Antibody Fv edits against a bacterial GYD domain-containing protein

The binder covered one face of a helix on a bacterial GYD domain-containing protein, along with the loop and the start of the strand that follow it. This surface was rich in positively charged side chains, with a glutamate and some small or nonpolar residues among them.

Target sequence: MPIFMMFGKYTTEAMQGISPGRTEKAVRLIKANGGKVVSMYAVMGKHDLVFTLDFPDSESAFATSVALNQLTGITFTTSPVVEVEMFDRLIAKAKEI

Starting antibody Fv: VH: QVQLQESGPGLVKPSETLSLTCTVSGFSSSYYASHWVRQAPGKGLEWLGVIDSDGDTGYNTPFTSRLTISVDTSKNQFSLKLSSVTAADTAVYYCAREEDKVILHWGQGTLVTVSS VL: EIVLTQSPDFQSVTPKEKVTITCRASQSVHENLHWYQQKPDQSPKLLIKHASELQSGIPSRFSGSGSGTDFTLTINSLEAEDAATYYCQQLGNHTATFGQGTKLEIK

In silico complex, binder last:
Amino acid sequence: MPIFMMFGKYTTEAMQGISPGRTEKAVRLIKANGGKVVSMYAVMGKHDLVFTLDFPDSESAFATSVALNQLTGITFTTSPVVEVEMFDRLIAKAKEI
Amino acid sequence: QVQLQESGPGLVKPSETLSLTCTVSGFSSSYYASHWVRQAPGKGLEWLGVIDSDGDTGYNTPFTSRLTISVDTSKNQFSLKLSSVTAADTAVYYCAREEDKVILHWGQGTLVTVSS
Amino acid sequence: EIVLTQSPDFQSVTPKEKVTITCRASQSVHENLHWYQQKPDQSPKLLIKHASELQSGIPSRFSGSGSGTDFTLTINSLEAEDAATYYCQQLGNHTATFGQGTKLEIK
């Protein structure tokens, strides 16, 4: 399954609604859209949250990113990712052309 | 250990409102989702609806006009009201609680009979 | 609205046989499909969660498989105590559906 990283930033409105229950609601929504949580971290810096998720396809990841924003008011930036070893194989294959 | 207990009248007259309460104990989570499920005699399980600890609900489509589920987090209770009942609403009513995003914990069920 | 259709509705089986029950969803439920056992006058009991995960305390002769729309519950080497009605159930975000049930009886 493709892996996606979602980088979240709280809006002013979302900061007022922060609660432990919002994480469980997010997980429930992710799972309902076919996603699996690999990891979830609260981070310091330019972003506030980093999720690593498995989805069956990019459409599911897209729909989930929108739904999470609506649920939480958190703005997510979503990137498909590959492991570095896979990236290295892809680069080696591309140079053979 | 999570435990659930249904309570309410076992007999309801047609056209009146069926009202049940489920009391939940043995949990410590600040977020939870709880369900009502019923089973008419000799029939299968029928999902009625869900409510979470924030009060957000979902109802089975045939019941959207008659069913209200509510939660009282201070009492660890959630409730069902089904209006305008008929004999078709005679069933065992179960309350249930999710764990790990699956319905895991069930009450023992309470039979509600609608008779005229 | 997601409809779950189980097959068969009823099966009479001999102990020690392998039993297979299927559940087909009208649209993808991903892996959000669960199996319950219900004996007369008892509450349902969770057997398999998330399509294939065996619930704690459930005998290993029970297994589940599938994803998307087609799911299977398998009982390897049926025992007399397994006579019951079995339901599949999908759980979404504030939605759920049960299959119509499959009744297993012992010959």

All structures and binding outcomes described here were computed rather than measured. Residues are numbered sequentially along each chain, not by an antibody scheme. Binder residues are marked heavy or light, and all others belong to the target. Each candidate was built from, and compared with, the best design up to that point, called the reference.

1. With heavy Y31D, predicted binding suffered. Heavy Tyr31, in CDR-H1, had rested against Gly21, Glu24 and Lys25 on the target helix. The candidate could not be placed reliably, but a short aspartate probably gave up the ring's broad contact while bringing a negative charge near Glu24. The starting design remained the reference.

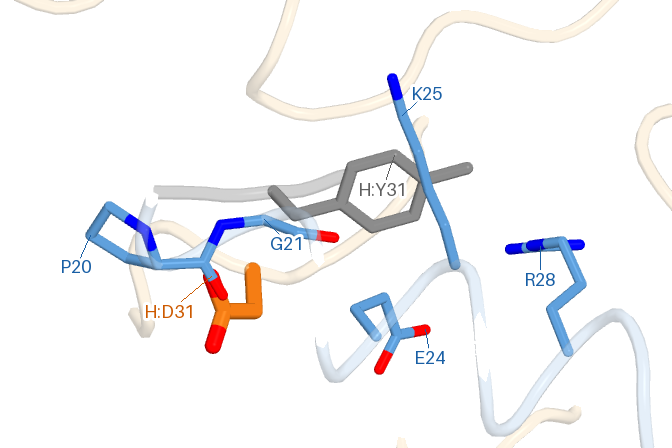
Heavy Y31D, with the old side chain in gray, the new one in orange, and target residues including Gly21, Glu24 and Lys25 in blue. Throughout, dashed lines are the polar contacts of just the one model drawn; the discussion ignores those that don't recur across predictions.

2. As for light G92Y, the candidate was predicted to bind far more loosely. Light Gly92, in CDR-L3, had only grazed Arg28 and Ala32, and no dependable arrangement emerged for the tyrosine. There may have been no room for a ring, or the loop may have needed glycine's backbone freedom. The edit was dropped.

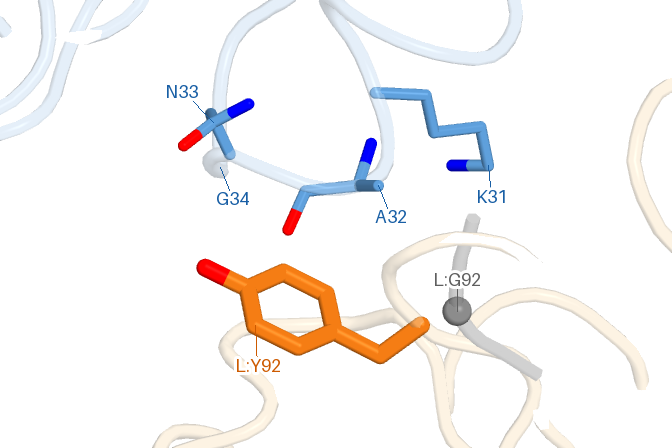
Light G92Y laid onto the earlier design's pose, near target Lys31, Ala32, Asn33 and Gly34.

3. In terms of predicted binding, light N32L made the binder far inferior to the reference. Light Asn32, in CDR-L1, had lain against Lys31 and hydrogen-bonded to it, including to its backbone. The new contacts were uncertain, but a leucine side chain cannot form such bonds, a likely reason for the loss. Asparagine stayed.

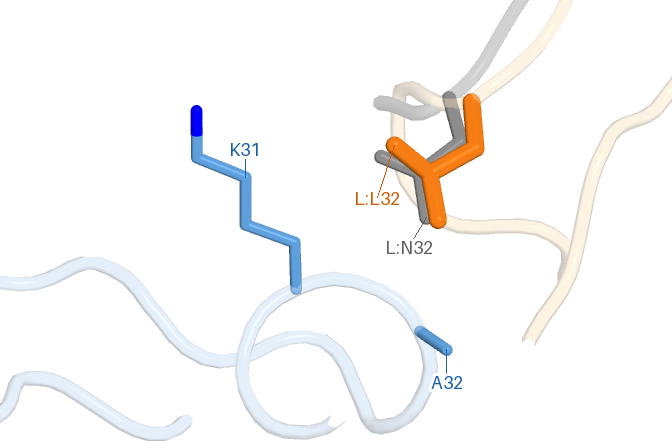
Light N32L beside target Lys31 and Ala32.

4. With heavy E98D, modelled binding fell sharply. Heavy Glu98, in CDR-H3, had formed a salt bridge with Arg28, whereas the candidate had no convincing placement. Aspartate keeps the charge but is one methylene shorter, which suggested that reach mattered here. Glutamate was retained.

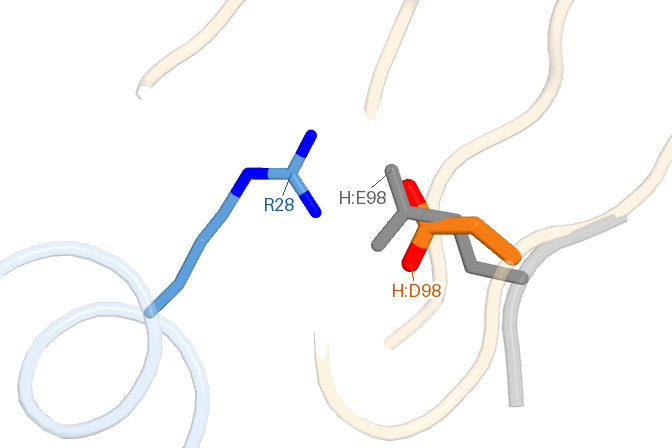
Heavy E98D laid onto the earlier design's pose, with target Arg28.

5. The candidate carrying light N32Y was expected to hold the target much more loosely. Its position on the target was unresolved, so nothing could be seen to replace the hydrogen bonding between light Asn32 and Lys31. Tyrosine has a polar tip, but presumably carried it too far out to do the same job. The reference stood.

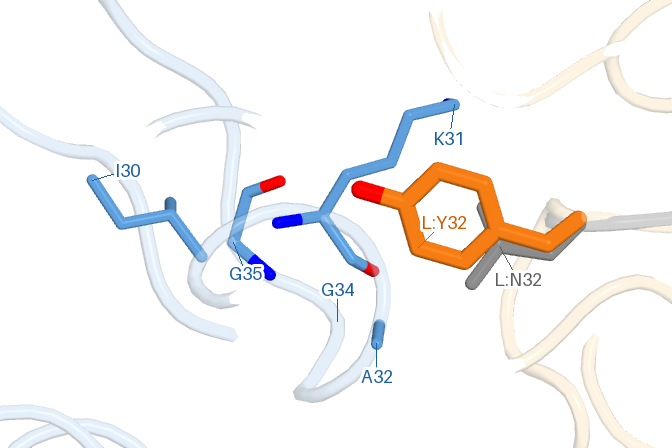
Light N32Y laid onto the earlier design's pose, near target Lys31, Gly34 and Gly35.

6. For computed binding, light G92L left the binder far below the reference. Glycine's faint contact with Arg28 and Ala32 gave way to a complex too uncertain to interpret. Since an aliphatic and an aromatic side chain had both fared badly, limited space or loop shape seemed the likely constraint. Glycine was kept.

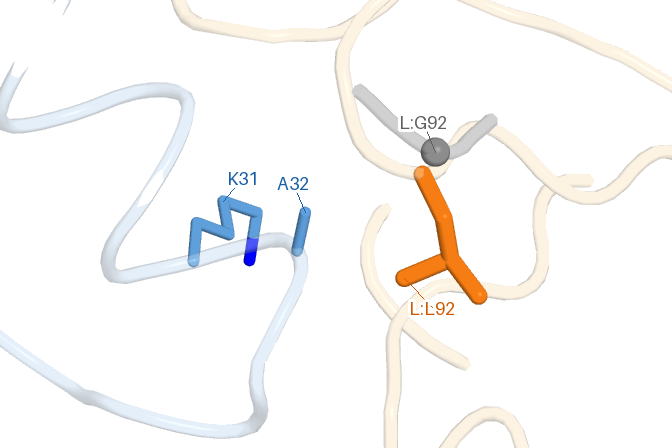
Light G92L laid onto the earlier design's pose, beside target Lys31 and Ala32.

7. With heavy K101R, predicted binding was essentially unaffected. Heavy Lys101, in CDR-H3, had made a salt bridge with Glu24 and lain along Val27, Arg28 and Lys31. Arginine kept contact with Arg28 and Lys31 but lost the bridge and put its charge near that of Lys31, while heavy Tyr31 lost touch with Gly21. The bridge therefore appeared dispensable. The edit was not adopted.

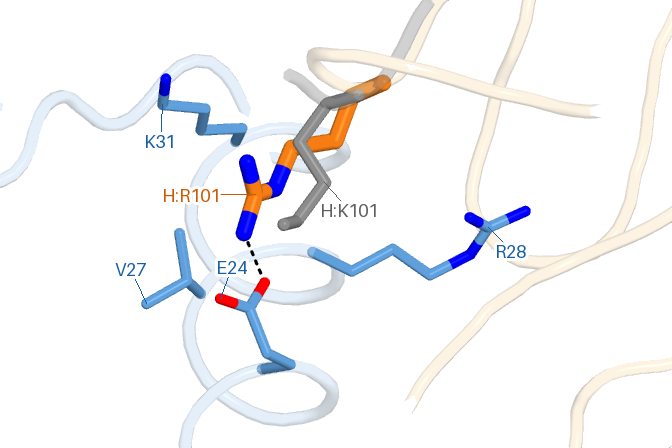
Heavy K101R among target Glu24, Val27, Arg28 and Lys31.

8. As for light H30G, the modelled hold on the target was far looser. Light His30, in CDR-L1, had covered Asn33 and Gly34 at the end of the helix. No trustworthy complex was obtained, but removing the side chain plausibly left that patch bare and made the loop more mobile. The edit was discarded.

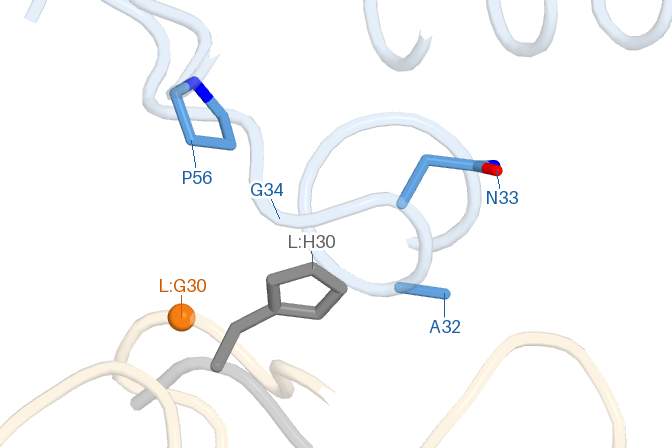
Light H30G near target Ala32, Asn33, Gly34 and Pro56.

9. In predicted affinity, heavy D52Y made the binder much inferior to the reference. Heavy Asp52 had joined its CDR-H2 neighbours, heavy Asp54 and Asp56, in salt bridges to Lys25. The tyrosine's contacts could not be established, though it removed a complementary charge and may have crowded this acidic cluster. Aspartate remained.

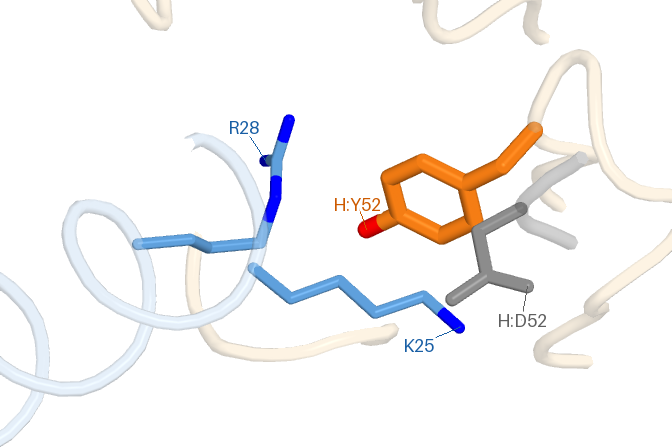
Heavy D52Y with target Lys25 and Arg28.

10. With heavy K101Y, predicted binding improved. Tyrosine gave up the lysine's salt bridge to Glu24 and its contact with Val27, and lay against Arg28, Lys31 and Ala32. Elsewhere, heavy Tyr31 gained contact with Arg28, and light His94 hydrogen-bonded to that same arginine. A neutral ring probably suited the long hydrocarbon stems of these basic residues, covering them without charge repulsion. This candidate became the reference.

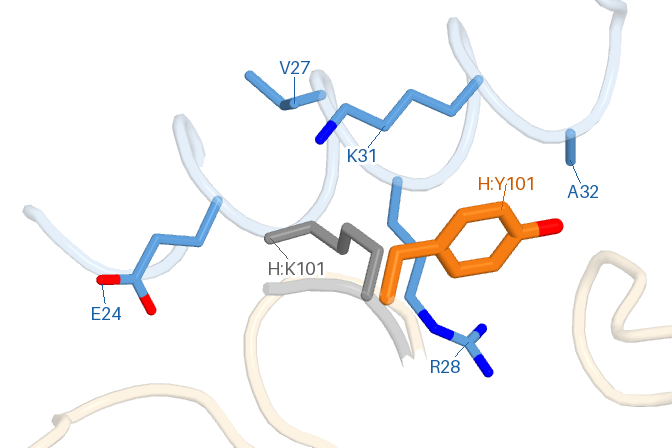
Heavy K101Y among target Glu24, Val27, Arg28, Lys31 and Ala32.

11. The candidate with heavy S29K was predicted to bind much like the new reference. Heavy Ser29, in CDR-H1, had hydrogen-bonded to Glu24, while lysine found no lasting partner on the target. An opposite charge nearby was not enough to produce a salt bridge, and the serine's bond seemed to contribute little. Serine stayed.

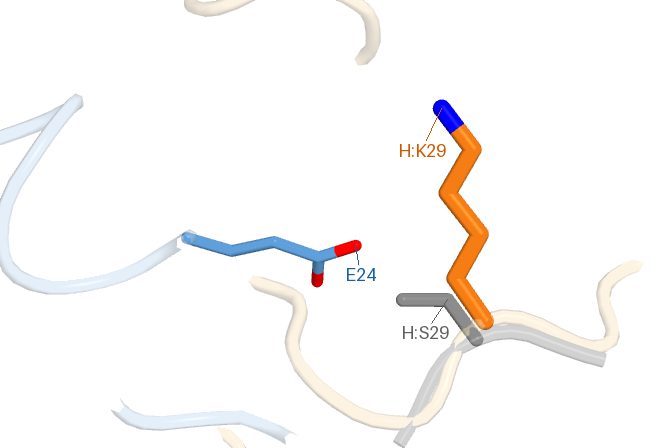
Heavy S29K with target Glu24.

12. In terms of modelled binding, light H30Y made the binder superior to the reference. Tyrosine preserved the histidine's contacts with Asn33 and Gly34 and also reached Pro56, in another target loop. Aromatic rings often sit well against proline, and this added surface apparently outweighed the loss of the hydrogen bond from light His94 to Arg28. The edit joined heavy K101Y in the reference.

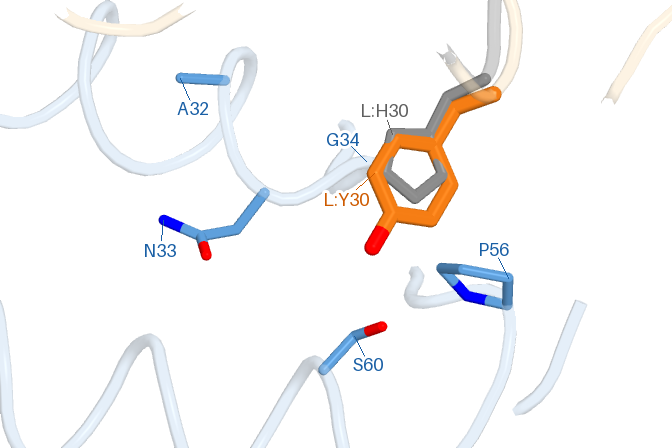
Light H30Y near target Asn33, Gly34, Pro56 and Ser60.

13. With light Y30F, computed binding was about the same. Phenylalanine touched Asn33, Gly34 and Pro56 just as tyrosine had, suggesting that the ring did the work and the hydroxyl added little. The reference kept its tyrosine.

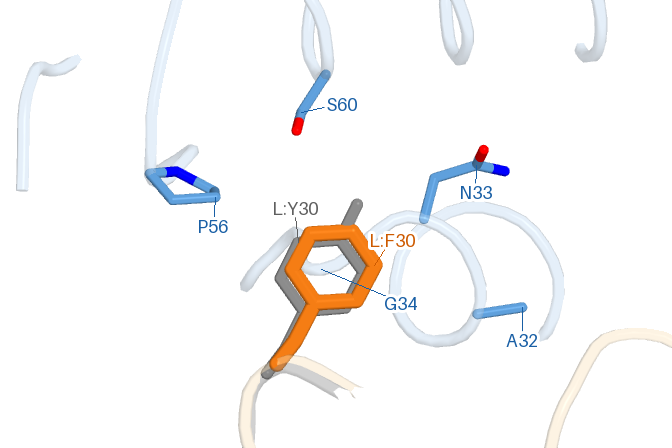
Light Y30F near target Asn33, Gly34, Pro56 and Ser60.

14. As for light N32P, the candidate was predicted to bind far more weakly. Asparagine had hydrogen-bonded to the backbone of Lys31, which proline only brushed. Proline cannot donate a hydrogen bond and also restricts the loop's backbone, and either effect could have contributed. The edit was set aside.

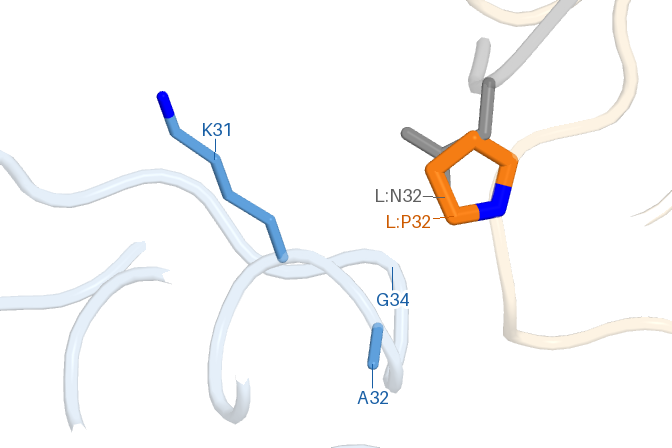
Light N32P beside target Lys31, Ala32 and Gly34.

15. For predicted binding, light N93F lifted the binder above the reference. Light Asn93, in CDR-L3, had hydrogen-bonded to Arg28 and touched Ala32. Phenylalanine spread across Lys25, Arg28, Leu29 and Ala32, with its backbone supplying a hydrogen bond to Arg28. The gain likely came from covering a nonpolar stretch of helix while the arginine still had a polar partner. This candidate became the reference.

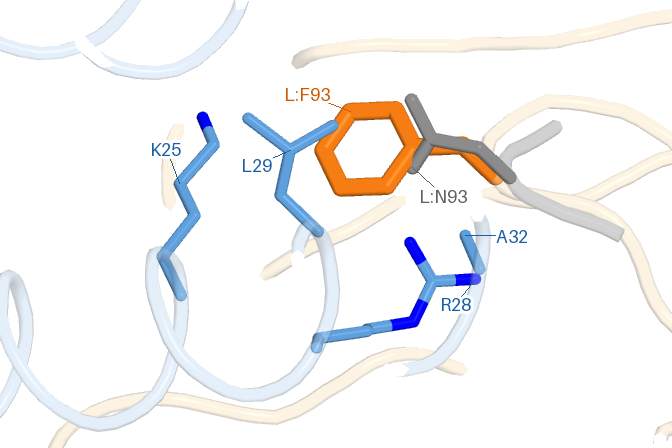
Light N93F with target Lys25, Arg28, Leu29 and Ala32.

16. With light N32Y, now made on the updated reference, predicted binding suffered. Tyrosine leaned on Lys31 and Gly34 and hydrogen-bonded to the backbone of Gly35, in place of the asparagine's bond to the backbone of Lys31. The new contacts apparently did not repay the loss of that short link, and the edit was dropped.

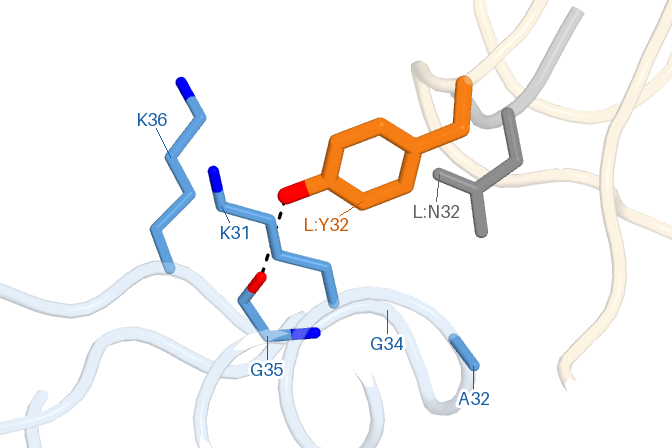
Light N32Y near target Lys31, Gly34, Gly35 and Lys36.

17. The candidate with heavy S29I was expected to bind more loosely. Isoleucine lost the serine's bond to Glu24 and made no persistent contact, but lysine had done the same without penalty, so that alone did not explain the result. Here the neighbours also shifted: heavy Ser30 lost its hydrogen bond to the Gly21 backbone, and heavy Tyr31 lost both its contact with Gly21 and its backbone bond to Glu24. Heavy Tyr31 now touched Pro20, heavy Tyr32 met Glu24, and heavy Asp52 pressed against Lys25. Isoleucine may have pushed CDR-H1 into a less favorable position, and it was not kept.

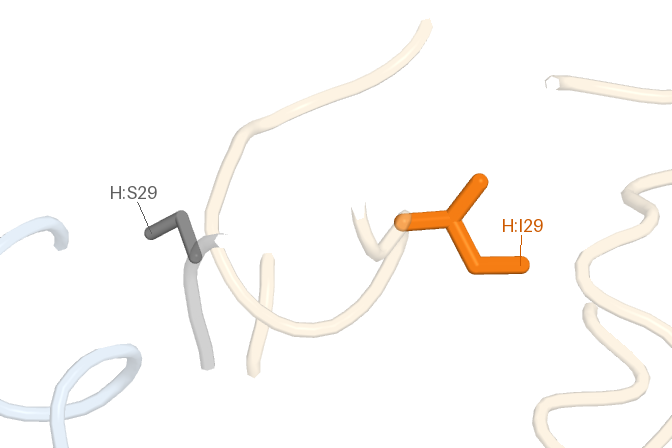
Heavy S29I, with the old binder laid onto the new pose and no target residue close enough to be drawn.

The best design overall was candidate 15, which combined heavy K101Y, light H30Y and light N93F. It was predicted to bind far better than the starting design, and its interface was modelled with confidence.

Final sequences: VH: QVQLQESGPGLVKPSETLSLTCTVSGFSSSYYASHWVRQAPGKGLEWLGVIDSDGDTGYNTPFTSRLTISVDTSKNQFSLKLSSVTAADTAVYYCAREEDYVILHWGQGTLVTVSS VL: EIVLTQSPDFQSVTPKEKVTITCRASQSVYENLHWYQQKPDQSPKLLIKHASELQSGIPSRFSGSGSGTDFTLTINSLEAEDAATYYCQQLGFHTATFGQGTKLEIK

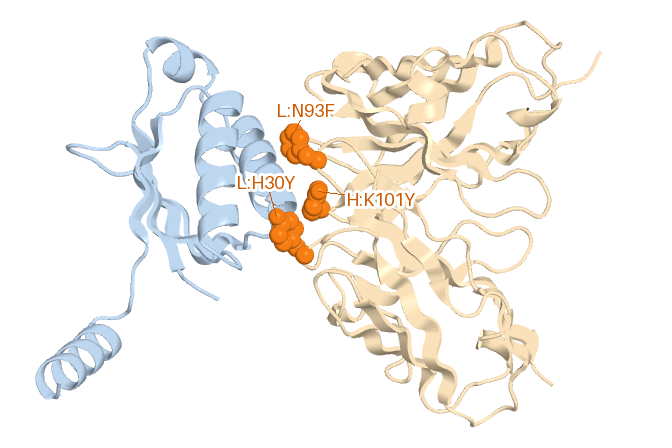
The whole final complex, with the target in pale blue, the binder in pale orange, and side chains that differ from the start as orange spheres.

Against this target, the predictions favored acidic side chains for the positive charges and aromatic rings for the surface around them. Heavy Asp52, Asp54 and Asp56 paired with Lys25, heavy Glu98 with Arg28, and light Glu31 with Lys36. Heavy Tyr31, heavy Tyr101 and light Phe93 covered the helix around Arg28, while either tyrosine or phenylalanine at light position 30 reached Pro56. Small residues were preferred at light position 32, where asparagine bonded to the target backbone, and at light position 92, where glycine outperformed both bulky replacements. The predictions argued against shortening heavy Glu98, putting a ring in place of heavy Asp52, removing the rings at heavy position 31 or light position 30, and placing isoleucine at heavy position 29.